The target is a DUF7660 domain-containing protein from Flavobacterium, and the sequence used here may be just one domain of it. The site is a surface of helices and adjoining loops, where hydrophobic side chains lie among acidic and polar ones.

Target sequence: MDDDSNELHDALQNIKSRSDFEAFMNALVKDYTENKETWDNDTLKSFLEALHGFNYNSENDRPSWKAFGEMLYAARLYE

Starting binder, a nanobody of 113 residues: EVQLVESGGGVVQPGGSLRLSCVASRIDYPLKLMAWYRQTPGNQRDWLATISRRGTTHYADSVKGRFTVSRDNAKNTVYLQMNSLRPEDTALYYCRDMGYDYWGQGTLVTVSS

Modelled complex:
């Protein structure tokens, strides 16, 4: 159930710049392609709802490449 | 407001086991997407495991096969079962609410021979 999730989390942890975010996005697409069964939110609707819910509850008002990465990471699993 | 509280830390011999617990200070705050981290002095917090509300889990390679994250939603509690403990597992262990980015104060685990 937890195939390659380290690679995605490591990419998330390393985000400091736009290029790091691009590397994270590549890892996210790969994770969906190879490990879709580990995503609770594996439809466009469920993923968008999770993005909305995650951001609705967030108290972070400072946009950053890492914050964008964290919401995308969490949207796979957040309800 | 809401606080996360870790418990279950202690001193254990190498090869031993411990079970950590994480609860919210308020029963009406449902734990959702939760993660466990650990930290040694002078280092950043290391991610160990994530568990979704449905029970989907992800693990760092360093703990796969030895640590198990689980949850009991009726008790609003998340657990970290740690087996085959090693001296390098000695650290302060934190649970994290990924949504609101809440952290507990940590529970200390010491593995010494």
């Amino acid at each position: 159930m937890d195939d390659d999730s380290n690679e995605l989390h490591d990419a998330l942890q390393n985000i400091k710049s736009r290029s790091d975010f691009e590397a994270f996005m590549n890892a996210l697409v790969k994770d969906y392609t190879e490990n879709k069964e580990t995503w609770d939110n594996d439809t466009l609707k469920s993923f968008l709802e999770a993005l909305h819910g995650f951001n609705y509850n967030s108290e972070n008002d400072r946009p950053s490449w890492k914050a964008f990465g964290e919401m995308l990471y969490a949207a796979r699993l957040y309800e | 407001e809401v606080q996360l509280v870790e418990s279950g830390g202690g001193v254990v011999q190498p090869g031993g086991s411990l079970r950590l617990s994480c609860v919210a200070s308020r029963i009406d705050y449902p734990l959702k997407l939760m993660a466990w981290y650990r930290q040694t002095p002078g280092n950043q917090r290391d991610w160990l495991a994530t568990i979704s509300r449905r029970g989907t889990t992800h693990y760092a390679d360093s703990v796969k096969g030895r640590f198990t994250v689980s949850r009991d939603n009726a008790k609003n509690t998340v657990y970290l079962q740690m087996n085959s403990l090693r001296p390098e597992d000695t650290a302060l262990y934190y649970c994290r609410d990924m949504g609101y980015d809440y952290w507990g104060q940590g529970t200390l685990v010491t593995v010494s021979s």

Numbering is sequential along each chain and follows no antibody scheme. All structures and changes in binding are computed, not measured. Every mutation is in the binder, and each design is built on and compared with the running best, initially the starting nanobody.

The first design, T57Y, changes a CDR2 threonine that has no steady contact with the target. Predicted affinity is about the same, and the mutation is not kept. The tyrosine packs against target M1 and D2 and hydrogen-bonds to the M1 backbone, while binder T50 gains a hydrogen bond to target Y73. A chain end is often mobile, so touching it may be worth little.

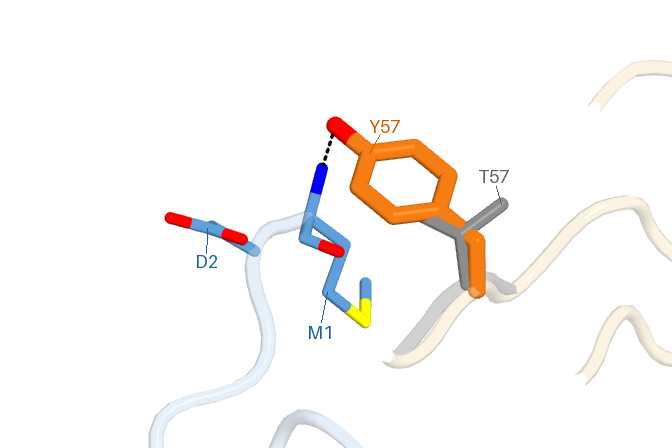
T57Y beside target M1 and D2, with the old side chain gray, the new one orange and target residues blue. These views use one predicted model apiece and draw its polar contacts as dashes; the text counts only contacts that most of the models share.

R54Y+Y59E alters CDR2. R54 packs against target D40 and E79, hydrogen-bonding to the backbone of the former and forming a salt bridge with the latter; Y59 only grazes target S5 and N6. The design ranks lower, and its pose is uncertain. Removing a positive charge and adding a negative one plausibly suits this acidic target poorly, though either mutation could be responsible.

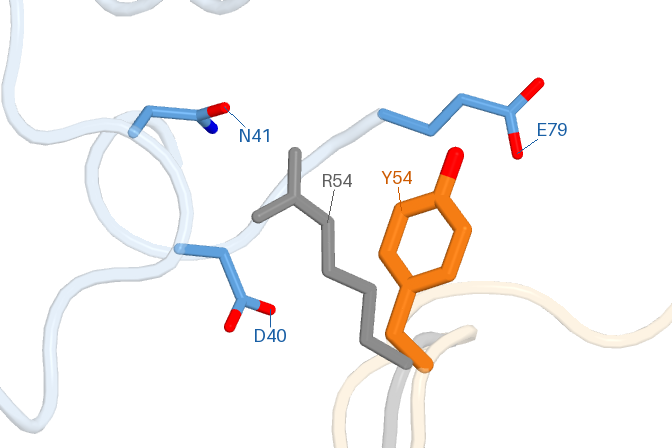
R54Y with target D40, N41 and E79.

In CDR3, R96I replaces an arginine that forms a salt bridge with target E70. The rank hardly moves, and R96 stays. Isoleucine finds no steady partner, but the loop's contacts shift: the G99 backbone bonds to target S58, and Y100 now bonds to the backbone of target N57 and packs against E59. Either these compensate or the salt bridge contributes little.

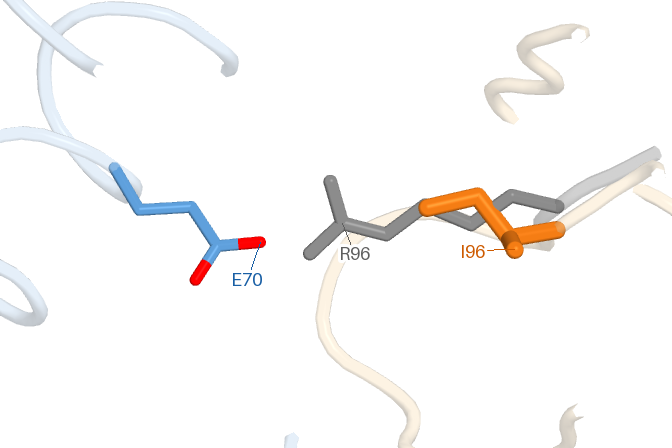
R96I with target E70.

G99F puts a ring on a CDR3 glycine that lightly brushes target F54, S58 and Y78. Predicted affinity is lower. No reliable pose emerges, but the space between these target residues may be too tight for phenylalanine.

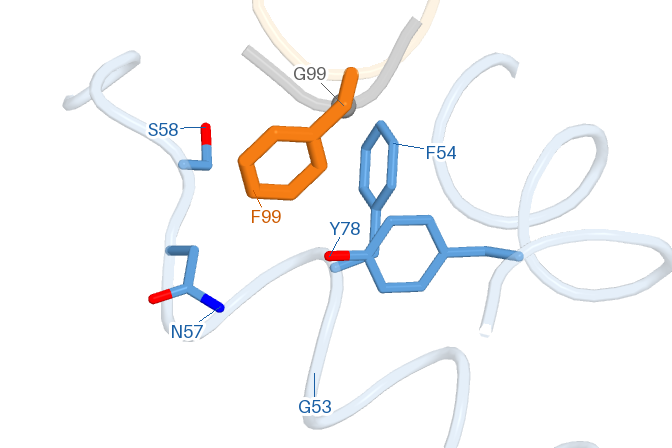
G99F among target G53, F54, N57, S58 and Y78.

L33I+R54E changes both the CDR1 leucine that rests on target A74, L77 and Y78 and the arginine paired with target E79. This design ranks far lower and cannot be placed with confidence. Glutamate would face the acidic D40 and E79, and isoleucine, branched nearer the backbone, may fit the hydrophobic patch less well. Their effects cannot be separated.

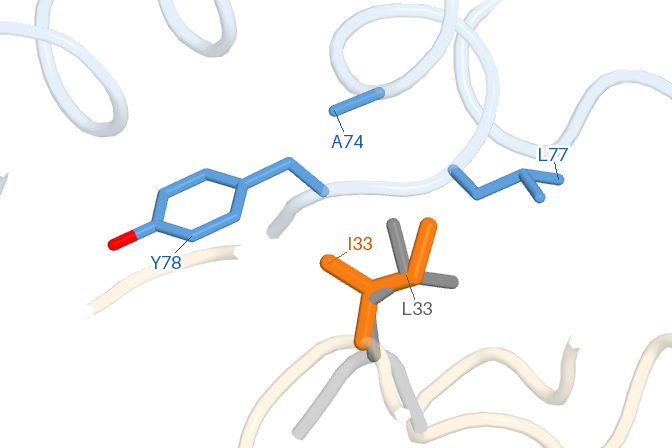
L33I with target A74, L77 and Y78.

M98W+G99A enlarges adjacent CDR3 residues, the methionine that packs against target Y73 and the glycine near F54 and Y78. Predicted affinity is essentially unchanged, so neither mutation is kept. Tryptophan reaches target H9, L12, E70 and Y73, and alanine packs against F54 and Y78, while framework D61 stops packing against target N6. Broader contact does not by itself raise the rank.

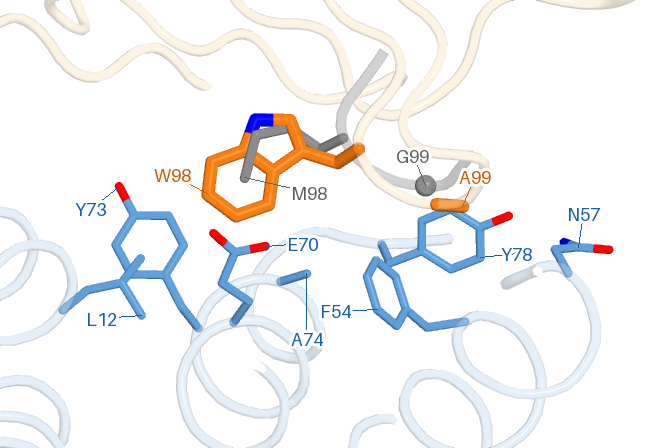
M98W+G99A with target L12, F54, N57, E70, Y73, A74 and Y78.

G99W returns to the glycine that skims target F54, S58 and Y78. The design ranks far lower, with no dependable pose. Alongside the phenylalanine and alanine variants, this suggests room for a methyl group but not a ring.

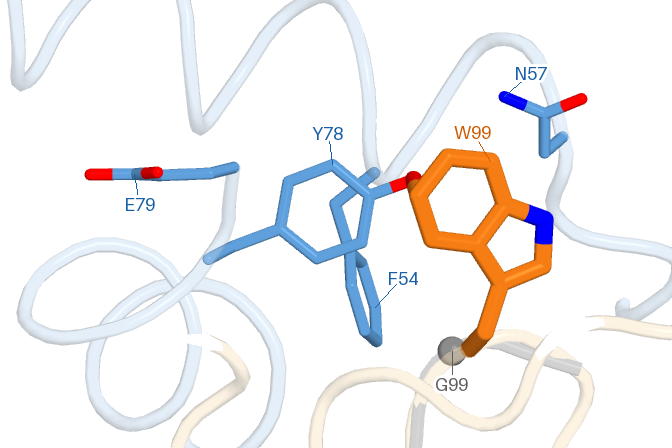
G99W with target F54, N57, Y78 and E79.

M98Y+Y100H replaces the methionine on target Y73 and a CDR3 tyrosine that packs against and hydrogen-bonds to target N57. Predicted affinity is higher, and this becomes the running best. Y98 still packs against Y73, H100 touches N57 without the hydrogen bond, and binder T50 gains a bond to Y73. Contact between aromatic rings may help, but the contacts do not clearly explain the gain or assign it to one mutation.

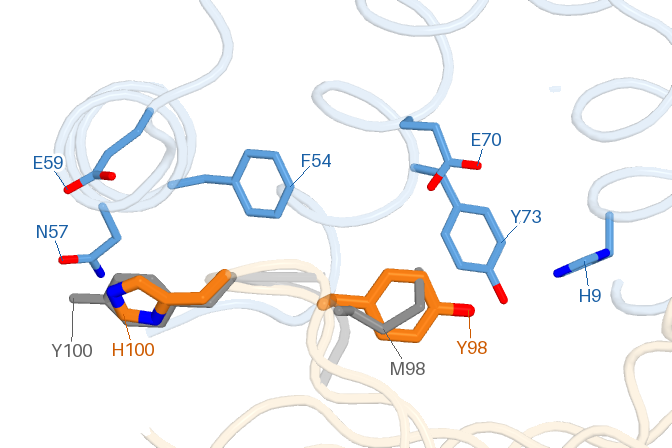
M98Y+Y100H with target H9, F54, N57, E59, E70 and Y73.

G99A+H100P changes the glycine, still only loosely in contact with the target, and the new histidine on target N57. The design ranks higher, and both mutations are carried forward. A99 packs against target F54, N57 and Y78, P100 lies against E59, and the T50 bond to Y73 disappears. The methyl probably fills a small gap, and both residues restrict the backbone, which could lower the cost of ordering CDR3. Since G99A brings no net gain alongside M98W, it cannot take sole credit.

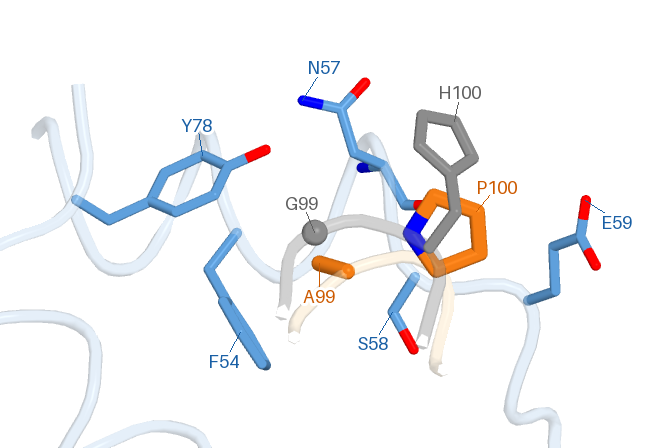
G99A+H100P with target F54, N57, S58, E59 and Y78.

H58Y replaces a CDR2 histidine that hydrogen-bonds to target S5 and packs against T38 and L77. It ranks level with the running best and is set aside. Tyrosine packs against target S5, T38, R76 and L77 and hydrogen-bonds to T38 and R76. These bonds may do little more than replace bonds to water.

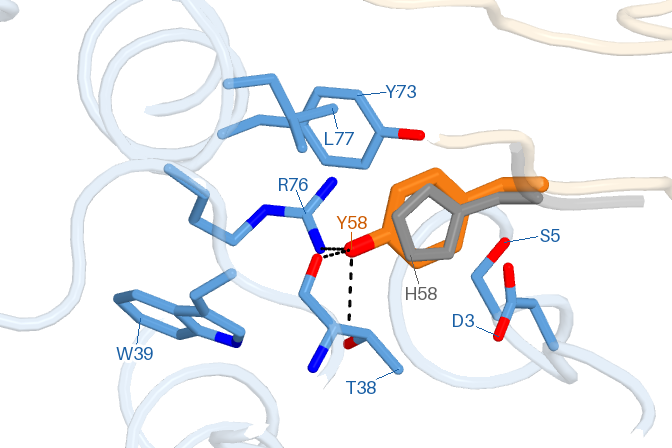
H58Y with target D3, S5, T38, W39, Y73, R76 and L77.

L33G+R96K removes the side chain resting on target A74, L77 and Y78 and shortens the one paired with target E70. Predicted affinity is far lower, and the pose is unresolved. Lysine keeps the charge, and isoleucine was tolerated at 96 in the starting binder, so the lost leucine packing is the likelier cause, although it is not tested alone.

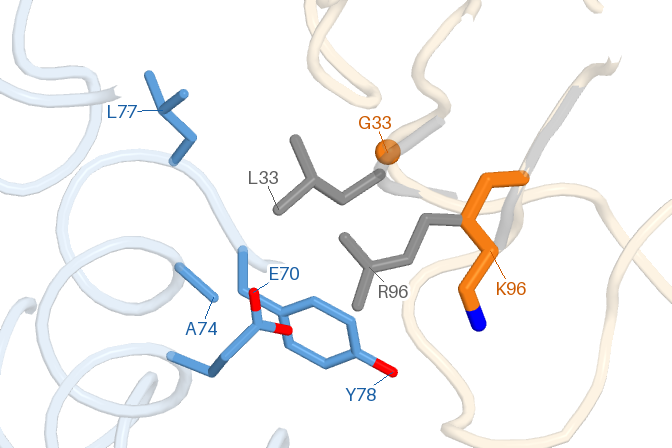
L33G+R96K, laid onto the earlier design's pose, with target E70, A74, L77 and Y78.

Y98F+P100Y takes the hydroxyl from the ring on target Y73 and restores tyrosine in place of the proline on target E59. The design ranks lower. F98 keeps its partner, Y100 bonds to N57 and packs against N57 and E59, and the T50 bond to Y73 returns. However, binder A99 stops packing against target N57, and binder R54 against E79. Losing the proline may loosen the loop, though the missing hydroxyl could also matter.

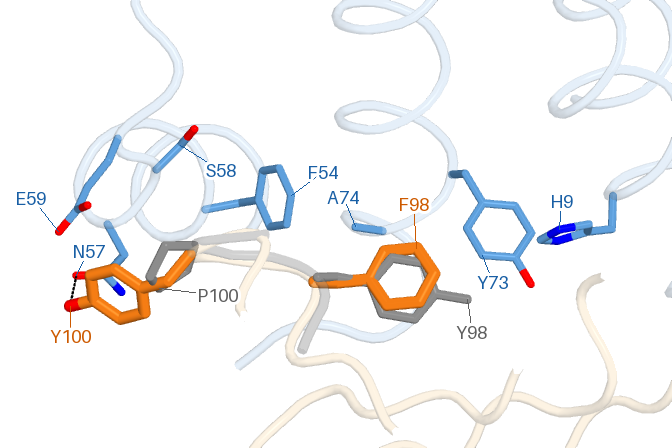
Y98F+P100Y with target H9, F54, N57, S58, E59, Y73 and A74.

T50Y+R53E changes CDR2 residues that make only glancing contact, T50 with target Y73 and L77, and R53 with target E79. There is no appreciable change in predicted affinity, and the running best stands. Y50 packs against Y73 and L77 and bonds to R76, while binder H58 gains bonds to target N6 and the S5 backbone. E53 remains peripheral. Its charge may matter little there, or may cancel a gain from the tyrosine.

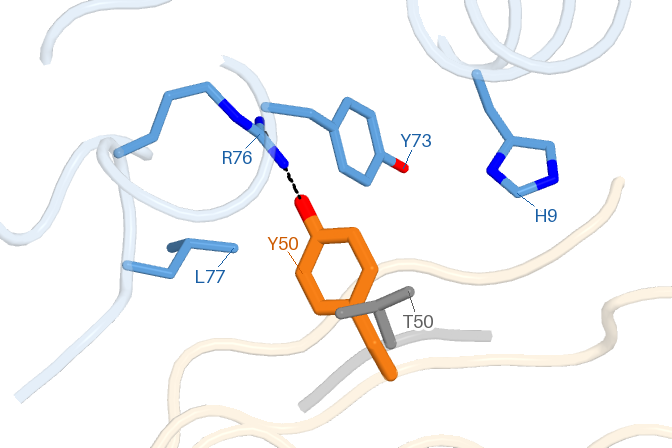
T50Y with target H9, Y73, R76 and L77.

T50S+S52G trims the same threonine and a CDR2 serine that hydrogen-bonds to target D40 and packs against L77. Predicted affinity is lower. S50 bonds to target Y73 and framework K64 touches target D3, but G52 loses the D40 bond and scarcely reaches L77. The missing serine side chain is a plausible cause, though the pair leaves this unproven.

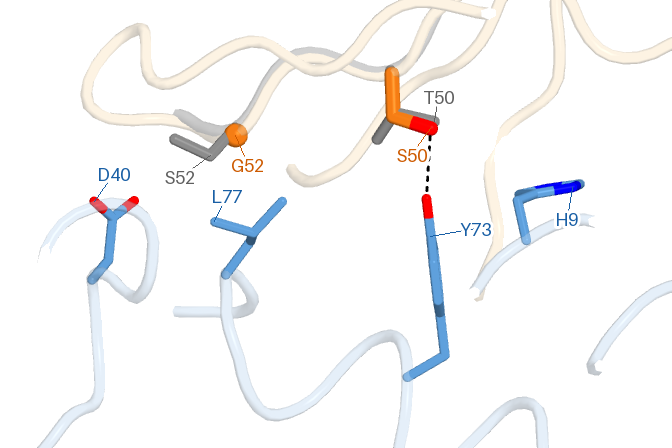
T50S+S52G with target H9, D40, Y73 and L77.

Y102N replaces a CDR3 tyrosine that hydrogen-bonds to target E59. The design ranks about the same and is not retained. The shorter asparagine makes no steady contact, suggesting that this bond is dispensable.

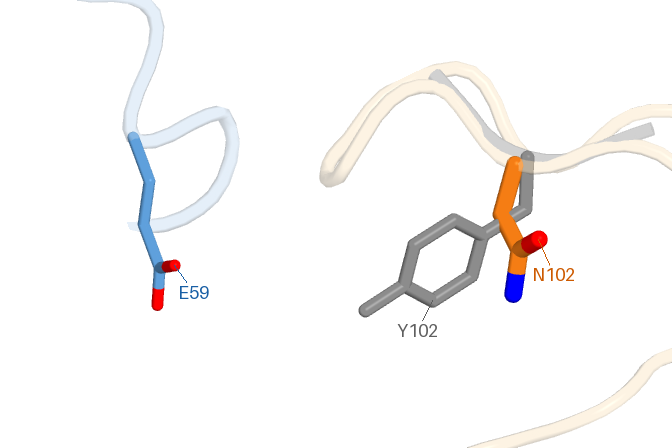
Y102N with target E59.

H58D revisits the histidine that contacts target S5, T38 and L77. It ranks higher and becomes the running best. Aspartate forms a salt bridge with target R76 and hydrogen-bonds to N6 and Y73. Binder D61 now packs against target S5 and bonds to the N6 backbone, though it also comes close to the like-charged D10. Since tyrosine at 58 reaches R76 without benefit, the complementary charge and its supporting hydrogen bonds probably explain the gain.

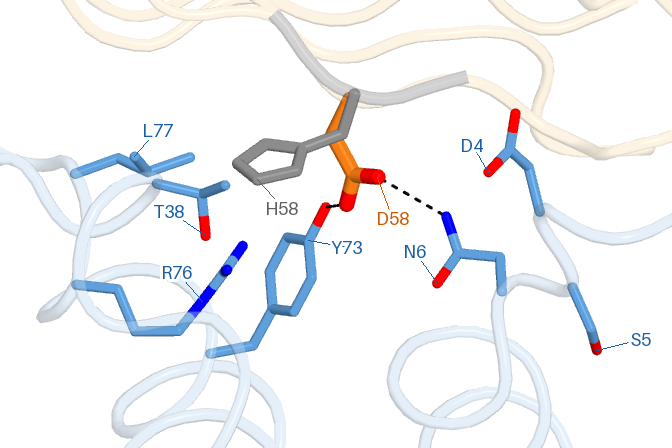
H58D with target D4, S5, N6, T38, Y73, R76 and L77.

R96E+Y98D makes acids of the arginine paired with target E70 and the tyrosine that now packs against target F54 and E70. The design ranks far lower. E96 has no steady contact and D98 retains only F54, while the binder's A99 backbone gains a bond to target Y78 and P100 touches N57. Repulsion from E70 and the loss of aromatic packing are both likely contributors.

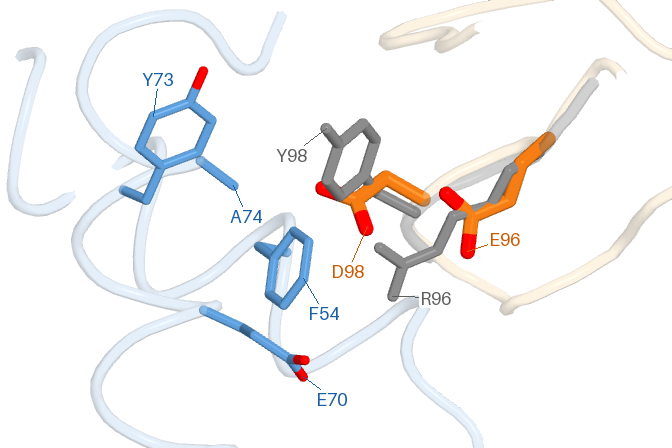
R96E+Y98D with target F54, E70, Y73 and A74.

The best design overall carries H58D+M98Y+G99A+Y100P. Its predicted affinity is far higher than that of the starting nanobody, and its interface is modelled with confidence.

Final sequence: EVQLVESGGGVVQPGGSLRLSCVASRIDYPLKLMAWYRQTPGNQRDWLATISRRGTTDYADSVKGRFTVSRDNAKNTVYLQMNSLRPEDTALYYCRDYAPDYWGQGTLVTVSS

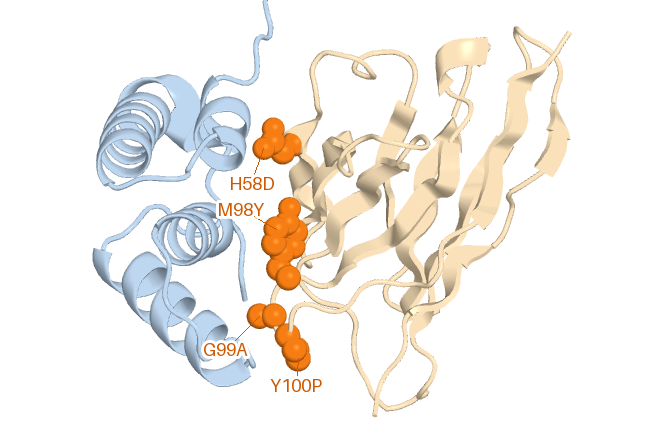
The final complex, with the target pale blue, the binder pale orange and side chains that differ from the start as orange spheres.

The predictions favor a binder that fits the target's hydrophobic surface closely and matches the charges around it. Leucine at binder position 33 covers target A74, L77 and Y78, and both designs that replace it rank far lower, though each has a second mutation. In CDR3, the favored combination is tyrosine at 98 against target F54 and E70, a small alanine at 99 against F54, N57 and Y78, and proline at 100 beside E59. In CDR2, aspartate at 58, facing target R76, gives the only gain traced to a single mutation. The target's D40 and E79 appear to suit the binder's hydroxyl-bearing S52 and T56 and its positive R54. The salt bridge from binder R96 to target E70 persists but seems less essential.

The predictions argue against rings at binder position 99 and, less directly because the mutations are paired, against glycine at 33 or 52 and acids at 54, 96 or 98. Added contacts from tyrosines at 50, 57 or 58 bring no evident gain, so side-chain fit and local charge appear to matter more than the extent of contact.